Antibody Fv variants against a Bacteroidota DUF2249 protein

The target is a DUF2249 domain-containing protein from Bacteroidota.

Target sequence: MPTEKQEEIILNIPKVEPQQKHALIFKVFETQQPGASFIIHNNHDPKPVFYQLQALHGDTFSWDYLQQGPQWWDIRVSKNLESSK

Starting Fv: VH: QITLKESGPTLVKPTQTLTLTCTFSGFSLSTSGMGVSWIRQPPGKALEWLALIYYKDNKLNNPSLKSRLTVTKDTSKNQVVLTMTNMDPVDTATYYCARLNPPLYFDYWGQGTLVTVSS VL: DIQMTQSPSSLSTSVGDRVTITCRASQGIDKYLAWYQQKPGKAPKLLIYEATNLQSGVASRFSGSGSGTDFTFTISSLQPEDVATYFCQQSWDPLATFGQGTKLEIK

A model of the two together, with the target as the first chain:
Amino acid sequence: MPTEKQEEIILNIPKVEPQQKHALIFKVFETQQPGASFIIHNNHDPKPVFYQLQALHGDTFSWDYLQQGPQWWDIRVSKNLESSK
Amino acid sequence: QITLKESGPTLVKPTQTLTLTCTFSGFSLSTSGMGVSWIRQPPGKALEWLALIYYKDNKLNNPSLKSRLTVTKDTSKNQVVLTMTNMDPVDTATYYCARLNPPLYFDYWGQGTLVTVSS
Amino acid sequence: DIQMTQSPSSLSTSVGDRVTITCRASQGIDKYLAWYQQKPGKAPKLLIYEATNLQSGVASRFSGSGSGTDFTFTISSLQPEDVATYFCQQSWDPLATFGQGTKLEIK
Repeated sequence: MPTEKQEEIILNIPKVEPQQKHALIFKVFETQQPGASFIIHNNHDPKPVFYQLQALHGDTFSWDYLQQGPQWWDIRVSKNLESSK
Repeated sequence: QITLKESGPTLVKPTQTLTLTCTFSGFSLSTSGMGVSWIRQPPGKALEWLALIYYKDNKLNNPSLKSRLTVTKDTSKNQVVLTMTNMDPVDTATYYCARLNPPLYFDYWGQGTLVTVSS
Repeated sequence: DIQMTQSPSSLSTSVGDRVTITCRASQGIDKYLAWYQQKPGKAPKLLIYEATNLQSGVASRFSGSGSGTDFTFTISSLQPEDVATYFCQQSWDPLATFGQGTKLEIK
């Protein structure tokens, strides 16, 4: 059996119901394996998500802007390896 | 139907500790991203955010009051409890609990409870 | 923390008039602004979130616009039931802060 590459999930936030956007992001983060990452794709700065993840999970992740507007914001959110605890 | 209701004493003497309970229904604080916040409004004045507790027990307090505030929750009872120490007449206000919906807005509020602090 | 400044502090106008209230943040908050209505003796009610999105069940005469630091709340045609205090709240930082409010009255 060929080994499948772990694909990085892209969350297309503008297509999500407004009241469910942040809950989806939190759920995806919480279900990721250590060392995995996903991309937030949004039409405005999702910085409040960073503050909320930091409040909920501390320094257990990284937040990397891949694109910072003016049209699109793309952020890679990477969950730290469990052994670094 | 989502509802929240504040309960507790309406009259407190200076230096006493205030304990208020927010009882809610129609949602669970176990849902990702959810929280409950305490917000107060002195008579005729602006709203002031006090404290927030998230679905994962993480808490944030207003820094100007942080040593006086404790917030806890009981998810099985759908309750959040605010404790505020060393009450003073300037703390006279209507106290609200409100559901925090991500990102950080309050979509449902309790009716509020007026707490008067006087000697 | 982020200070929110509303203008005007009070407003008296006629039924059917267009009402405009502004809110300015002390720093950029992107679109993370909410508008609330508080009728006398009642709890606040969320009208608009993320600057422009109408909360479910809110009348279409209410709208919001702006981003960054400058935001506007509009009632397209004032109704008698709109007598209330209106205030903004930044939802950028978990330390939520509120504008001082605008009291709206009918002449």

All structures and binding effects here are computed, not measured.

Scoring of light p.Tyr49Arg (numbered sequentially along each chain) places its predicted binding level with the baseline, which is the starting Fv until a variant beats it. This framework tyrosine rests against target Pro18, whereas arginine only grazes target Gln19. The ring's contact with proline seems dispensable.

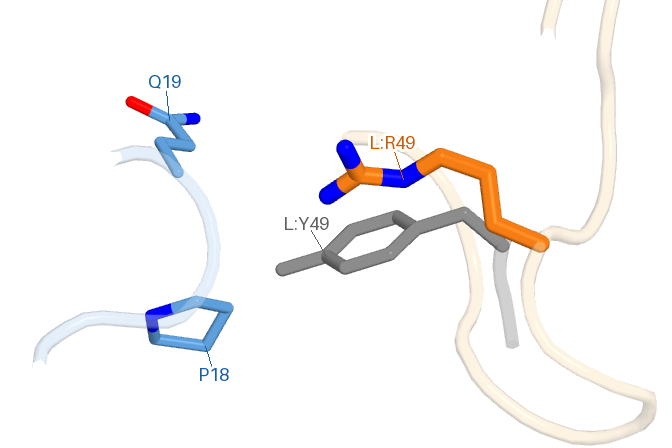
Light p.Tyr49Arg by target Pro18 and Gln19, with the old side chain gray, the new one orange and target residues blue. In every panel, a dashed line is a polar contact in that particular model; a bond that most other predictions lack is treated as absent in the text.

Applied to the baseline, light p.Asn53Arg is predicted to be binding-neutral. The CDR-L2 asparagine has no steady partner. Arginine reaches target Pro18 but brings its positive charge near target Lys21, so repulsion may cancel the added packing. Asparagine stays.

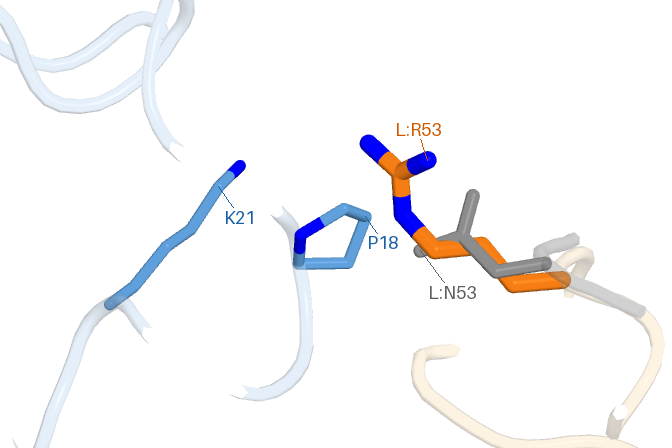
Light p.Asn53Arg with target Pro18 and Lys21.

The heavy p.Tyr55Trp variant is expected to bind about as well as the baseline. In CDR-H2, tyrosine hydrogen-bonds to target Glu30 and lies against it and Leu56. Tryptophan keeps Leu56 but trades Glu30 for target Phe26, while heavy Lys56 leaves target His57. It looks like an even exchange and is not kept.

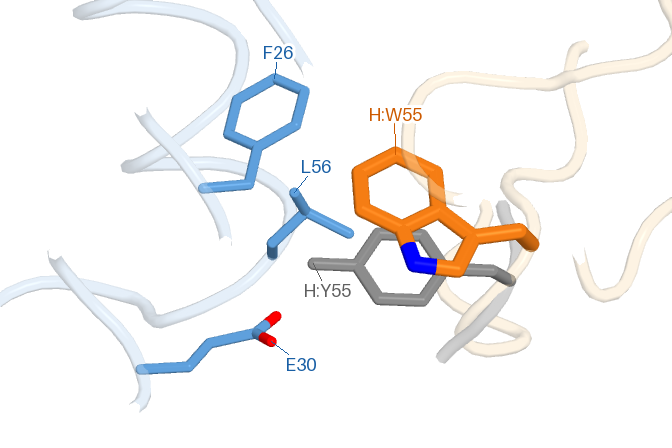
Heavy p.Tyr55Trp with target Phe26, Glu30 and Leu56.

The binder is altered by light p.Gln55Tyr, and its modelled grip stays much as it was. The CDR-L2 glutamine only brushes target Gln19. The larger aromatic ring makes fuller contact there, apparently to little benefit, so glutamine remains.

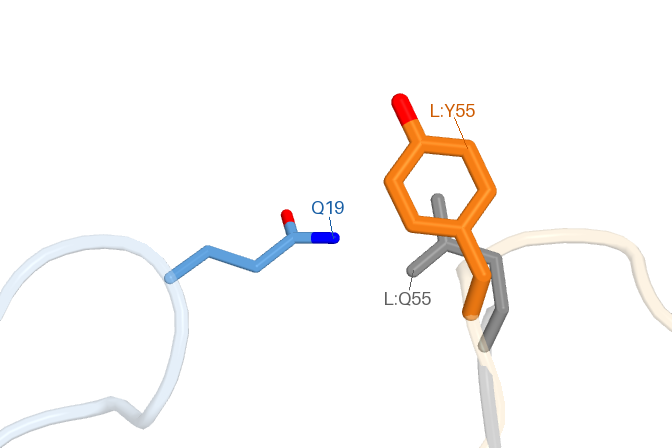
Light p.Gln55Tyr beside target Gln19.

Prediction puts light p.Asp30Glu on a par with the baseline. The CDR-L1 aspartate sits against target His44 and hydrogen-bonds to the backbone of target Asp45. Glutamate, one carbon longer, gives up both and lies against Asp45, acid beside acid. The contacts don't explain why this costs so little. Aspartate stays.

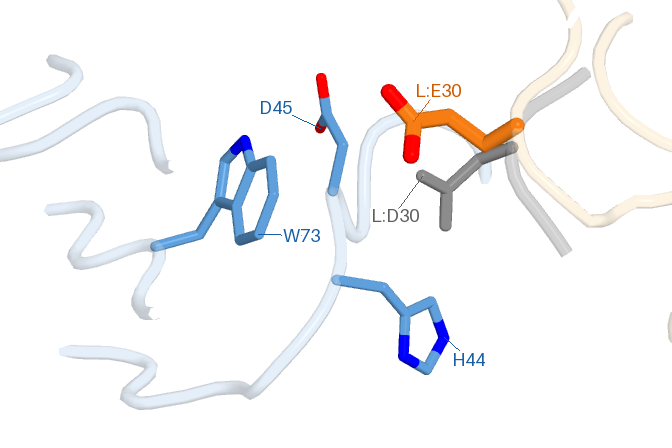
Light p.Asp30Glu with target His44, Asp45 and Trp73.

Introduced into the baseline, light p.Tyr49Pro is neutral for computed binding. Proline loses the tyrosine's contact with target Pro18 and finds no replacement, though heavy Pro103 now meets target Pro48. Two very different substitutions are tolerated, suggesting that little depends on this side chain. Tyrosine is retained.

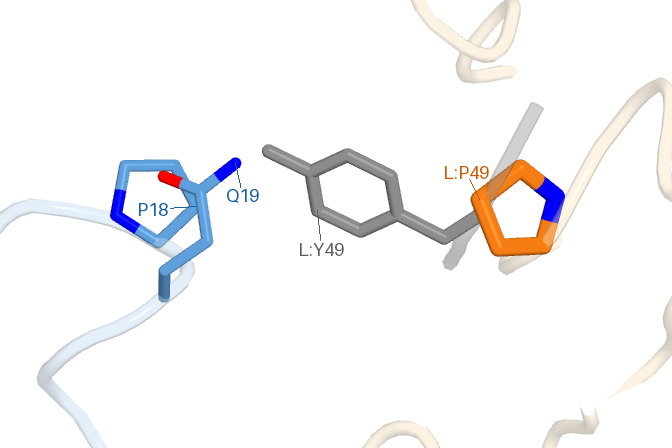
Light p.Tyr49Pro with target Pro18 and Gln19.

The heavy p.Lys56Asn variant is predicted to bind about equally well. Lysine, in CDR-H2, leans on target His57. The shorter asparagine instead touches target Leu56 and hydrogen-bonds to its backbone. One contact seems to stand in for the other, and the baseline is unchanged.

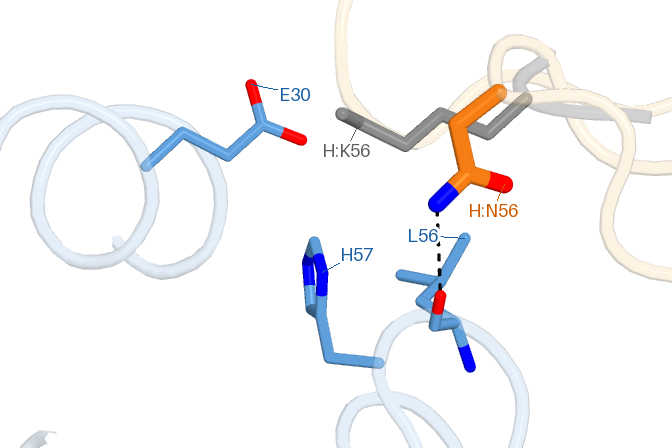
Heavy p.Lys56Asn with target Glu30, Leu56 and His57.

With light p.Lys31Ile, the binder's predicted grip tightens greatly. The CDR-L1 lysine has no stable contact, whereas isoleucine settles against target His44. Neighbouring light Tyr32 loses both its hydrogen bond and its packing with that histidine. A branched hydrophobic side chain plausibly covers the imidazole ring more favorably. This variant becomes the baseline.

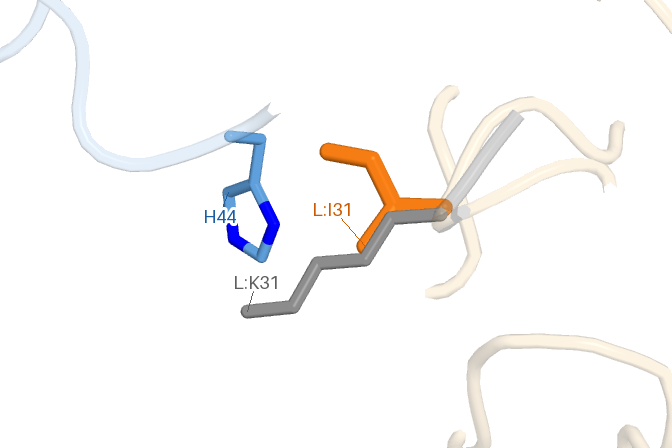
Light p.Lys31Ile beside target His44.

Scoring of light p.Ile31Ser places its predicted binding far below the baseline. Serine hardly reaches target His44, light Tyr32 resumes its contacts there, and heavy Lys56 loses a contact with target Leu56. A small polar residue probably cannot replace the isoleucine's nonpolar surface, even with the tyrosine's help. Isoleucine stays.

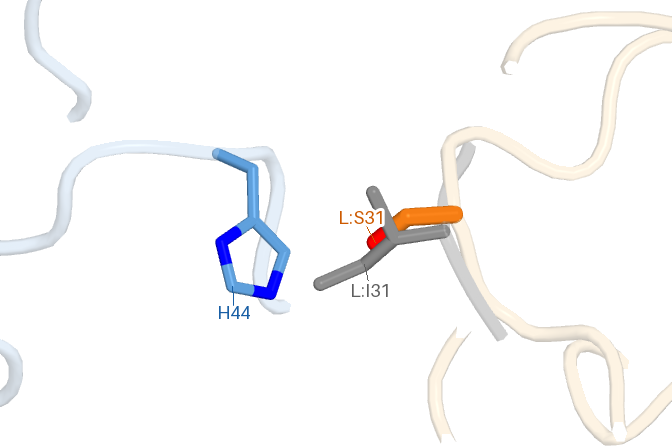
Light p.Ile31Ser beside target His44.

Applied to the baseline, heavy p.Ser32Lys has little effect on modelled binding. The CDR-H1 serine's hydrogen bond to target Glu30 becomes a salt bridge with added packing, while light Asp30 stops resting on target His44. Charge pairs must repay the cost of shedding water, which may be why this one brings no gain. Serine is kept.

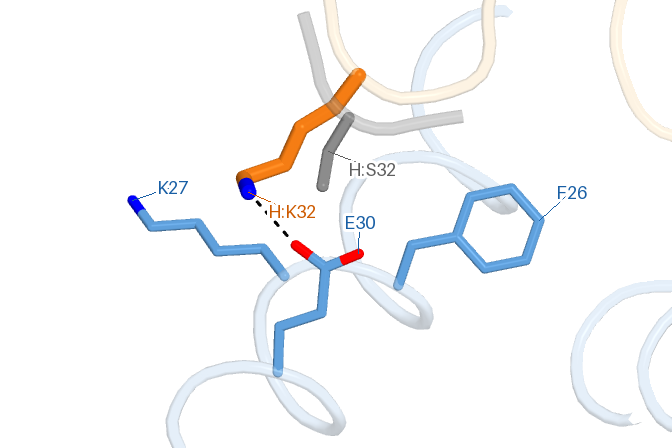
Heavy p.Ser32Lys with target Phe26, Lys27 and Glu30.

The light p.Asp30Arg variant is expected to bind worse. Arginine forms a salt bridge with target Asp45 but forfeits the aspartate's hydrogen bond to that residue's backbone, along with its hydrogen bond and packing with target His44. Light Tyr32 also loses packing against Asp45. Glutamate shed similar contacts harmlessly on the earlier baseline, so arginine's bulk or charge, or the new neighbour light Ile31, may matter. The mutation is dropped.

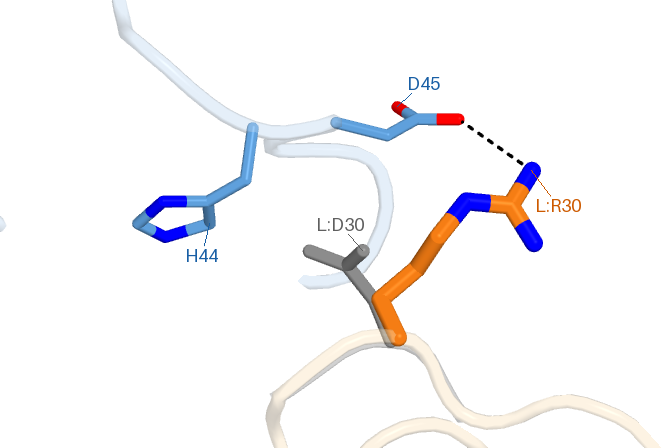
Light p.Asp30Arg with target His44 and Asp45.

The binder is altered by light p.Ile31Gln, which loosens its computed grip. Glutamine still lies against target His44 and adds a hydrogen bond. Light Tyr32 returns to the histidine, and light Tyr49 leaves target Pro18. With lysine, serine and glutamine all trailing isoleucine, nonpolar contact appears to count for more than hydrogen bonding here. Isoleucine remains.

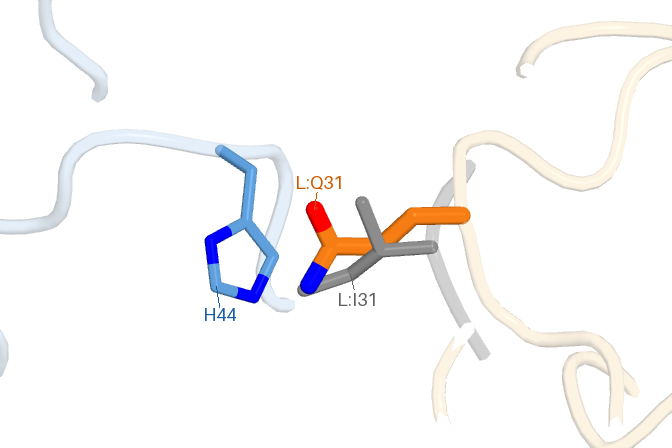
Light p.Ile31Gln beside target His44.

Prediction ranks heavy p.Gly33Lys level with the baseline. The CDR-H1 glycine skims target Phe26, and lysine only skims target Glu30, with no salt bridge. Light Tyr49 again loses target Pro18. Neither residue at this position really engages the target, and glycine stays.

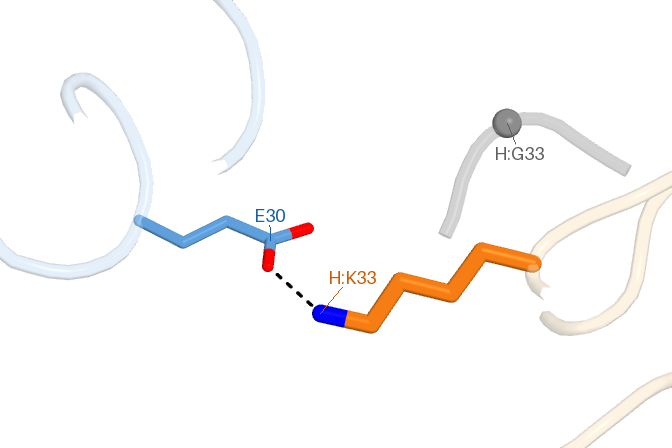
Heavy p.Gly33Lys near target Glu30, with the old binder laid onto the new pose.

Made in the baseline, heavy p.Asn58Phe is predicted to disfavor binding. The CDR-H2 asparagine contacts target Ala55 and Leu56 and hydrogen-bonds to the backbone of both. Phenylalanine touches both but cannot make those bonds. Packing also lapses between heavy Lys56 and target Leu56, and between light Asp30 and target His44. The variant is set aside.

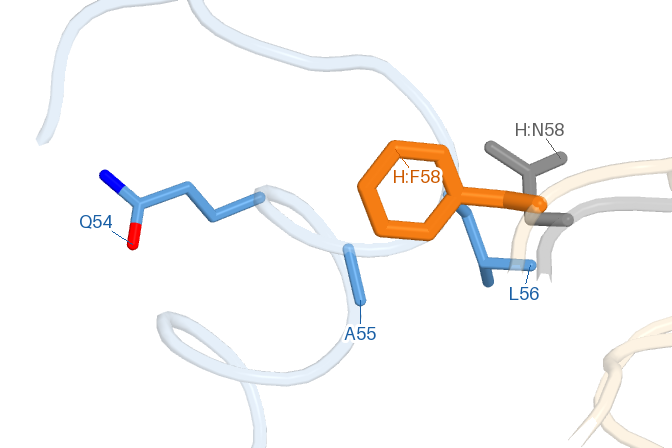
Heavy p.Asn58Phe with target Gln54, Ala55 and Leu56.

The heavy p.Asn58Leu variant is modelled to bind worse. Leucine is close to asparagine in size, yet keeps only the packing against target Leu56, which heavy Lys56 again loses. Both hydrophobic replacements remove the backbone hydrogen bonds, suggesting that this stretch of target helix needs a polar partner. Asparagine is retained.

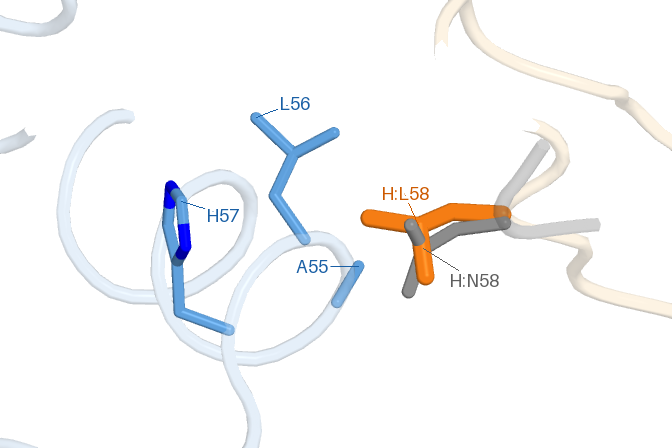
Heavy p.Asn58Leu with target Ala55, Leu56 and His57.

With heavy p.Pro103Ser, the binder's predicted grip becomes much tighter. Serine keeps this CDR-H3 position against target His22 but loses its backbone hydrogen bond to target Gln52. The backbone of heavy Pro102 now bonds to both His22 and Gln52. Heavy Leu60 also gains target Ala55, while heavy Lys56 loses target Leu56. Removing the proline ring may let the loop seat its backbone better. This is the new baseline.

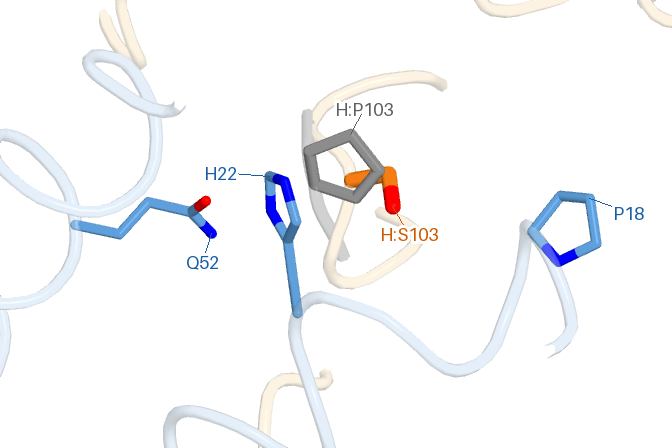
Heavy p.Pro103Ser with target Pro18, His22 and Gln52.

Scoring of heavy p.Tyr105Leu places its predicted binding above the baseline. The CDR-H3 tyrosine scarcely meets target Gln19, but leucine fits against it, and heavy Asn101 gains a hydrogen bond to it. The smaller side chain may allow a closer approach. That apparently outweighs heavy Tyr55 losing its bond to target Glu30 and contact with Leu56, and heavy Ser103 leaving target His22. The mutation is carried forward.

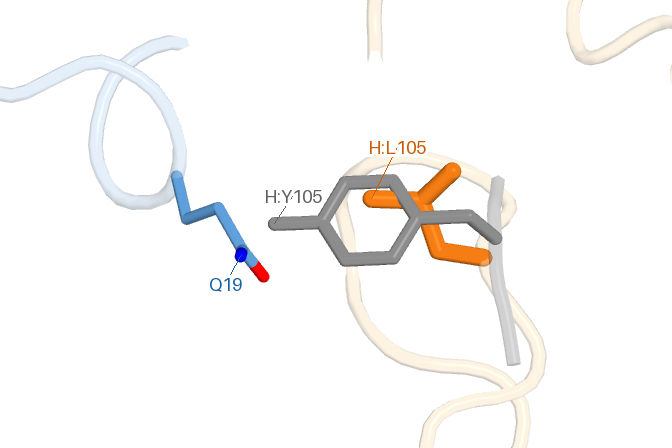
Heavy p.Tyr105Leu beside target Gln19.

Applied to the baseline, heavy p.Tyr54Phe is computed to be binding-neutral. The CDR-H2 ring still rests on target Leu56 and now touches Ala55 too. The hydroxyl seems to contribute little, and tyrosine stays.

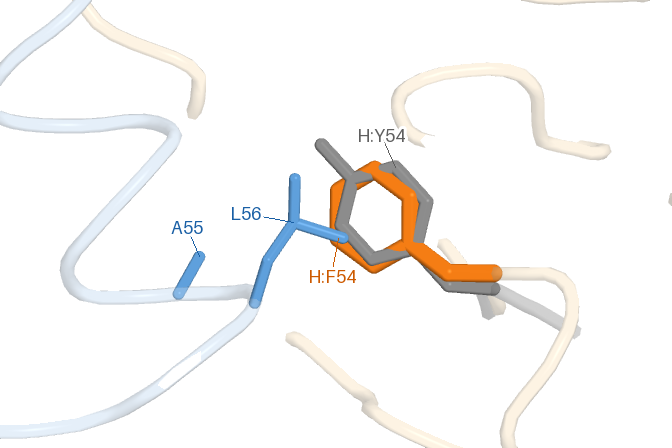
Heavy p.Tyr54Phe with target Ala55 and Leu56.

The best design overall carries light p.Lys31Ile, heavy p.Pro103Ser and heavy p.Tyr105Leu. It is predicted to bind far better than the start, and its interface is modelled with confidence.

Final Fv: VH: QITLKESGPTLVKPTQTLTLTCTFSGFSLSTSGMGVSWIRQPPGKALEWLALIYYKDNKLNNPSLKSRLTVTKDTSKNQVVLTMTNMDPVDTATYYCARLNPSLLFDYWGQGTLVTVSS VL: DIQMTQSPSSLSTSVGDRVTITCRASQGIDIYLAWYQQKPGKAPKLLIYEATNLQSGVASRFSGSGSGTDFTFTISSLQPEDVATYFCQQSWDPLATFGQGTKLEIK

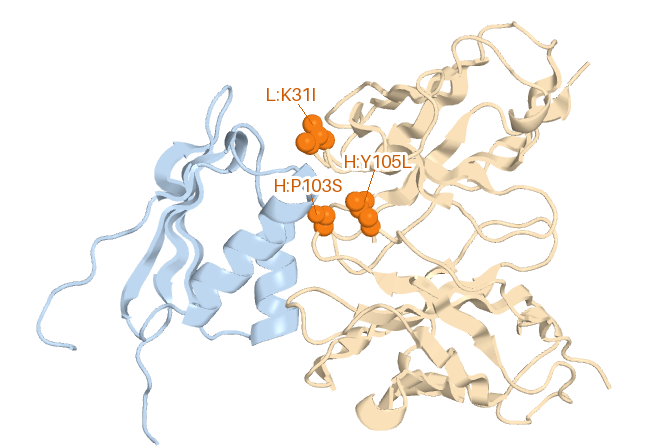
The final complex, with the target pale blue, the binder pale orange and side chains that differ from the start as orange spheres.

Against this target, the predictions favor branched hydrophobic residues at light position 31, against target His44, and at heavy position 105, against target Gln19. They prefer serine to proline at heavy 103, with the heavy Pro102 backbone bonding to target His22 and Gln52. They also favor keeping the amide of heavy Asn58 on the backbone of target Leu56, where either tyrosine or phenylalanine at heavy 54 supplies packing.

Light Tyr32, Trp92 and Pro94 cover the target patch from Asp45 to Tyr51, and heavy Asn101 and Leu104 meet target Gln19 and Gln52, though none of these was varied. The predictions argue against polar residues at light 31, hydrophobic ones at heavy 58, and arginine in place of an acid at light 30. Neither added salt bridge improves predicted binding, so close nonpolar fit and backbone hydrogen bonds look like the better priorities.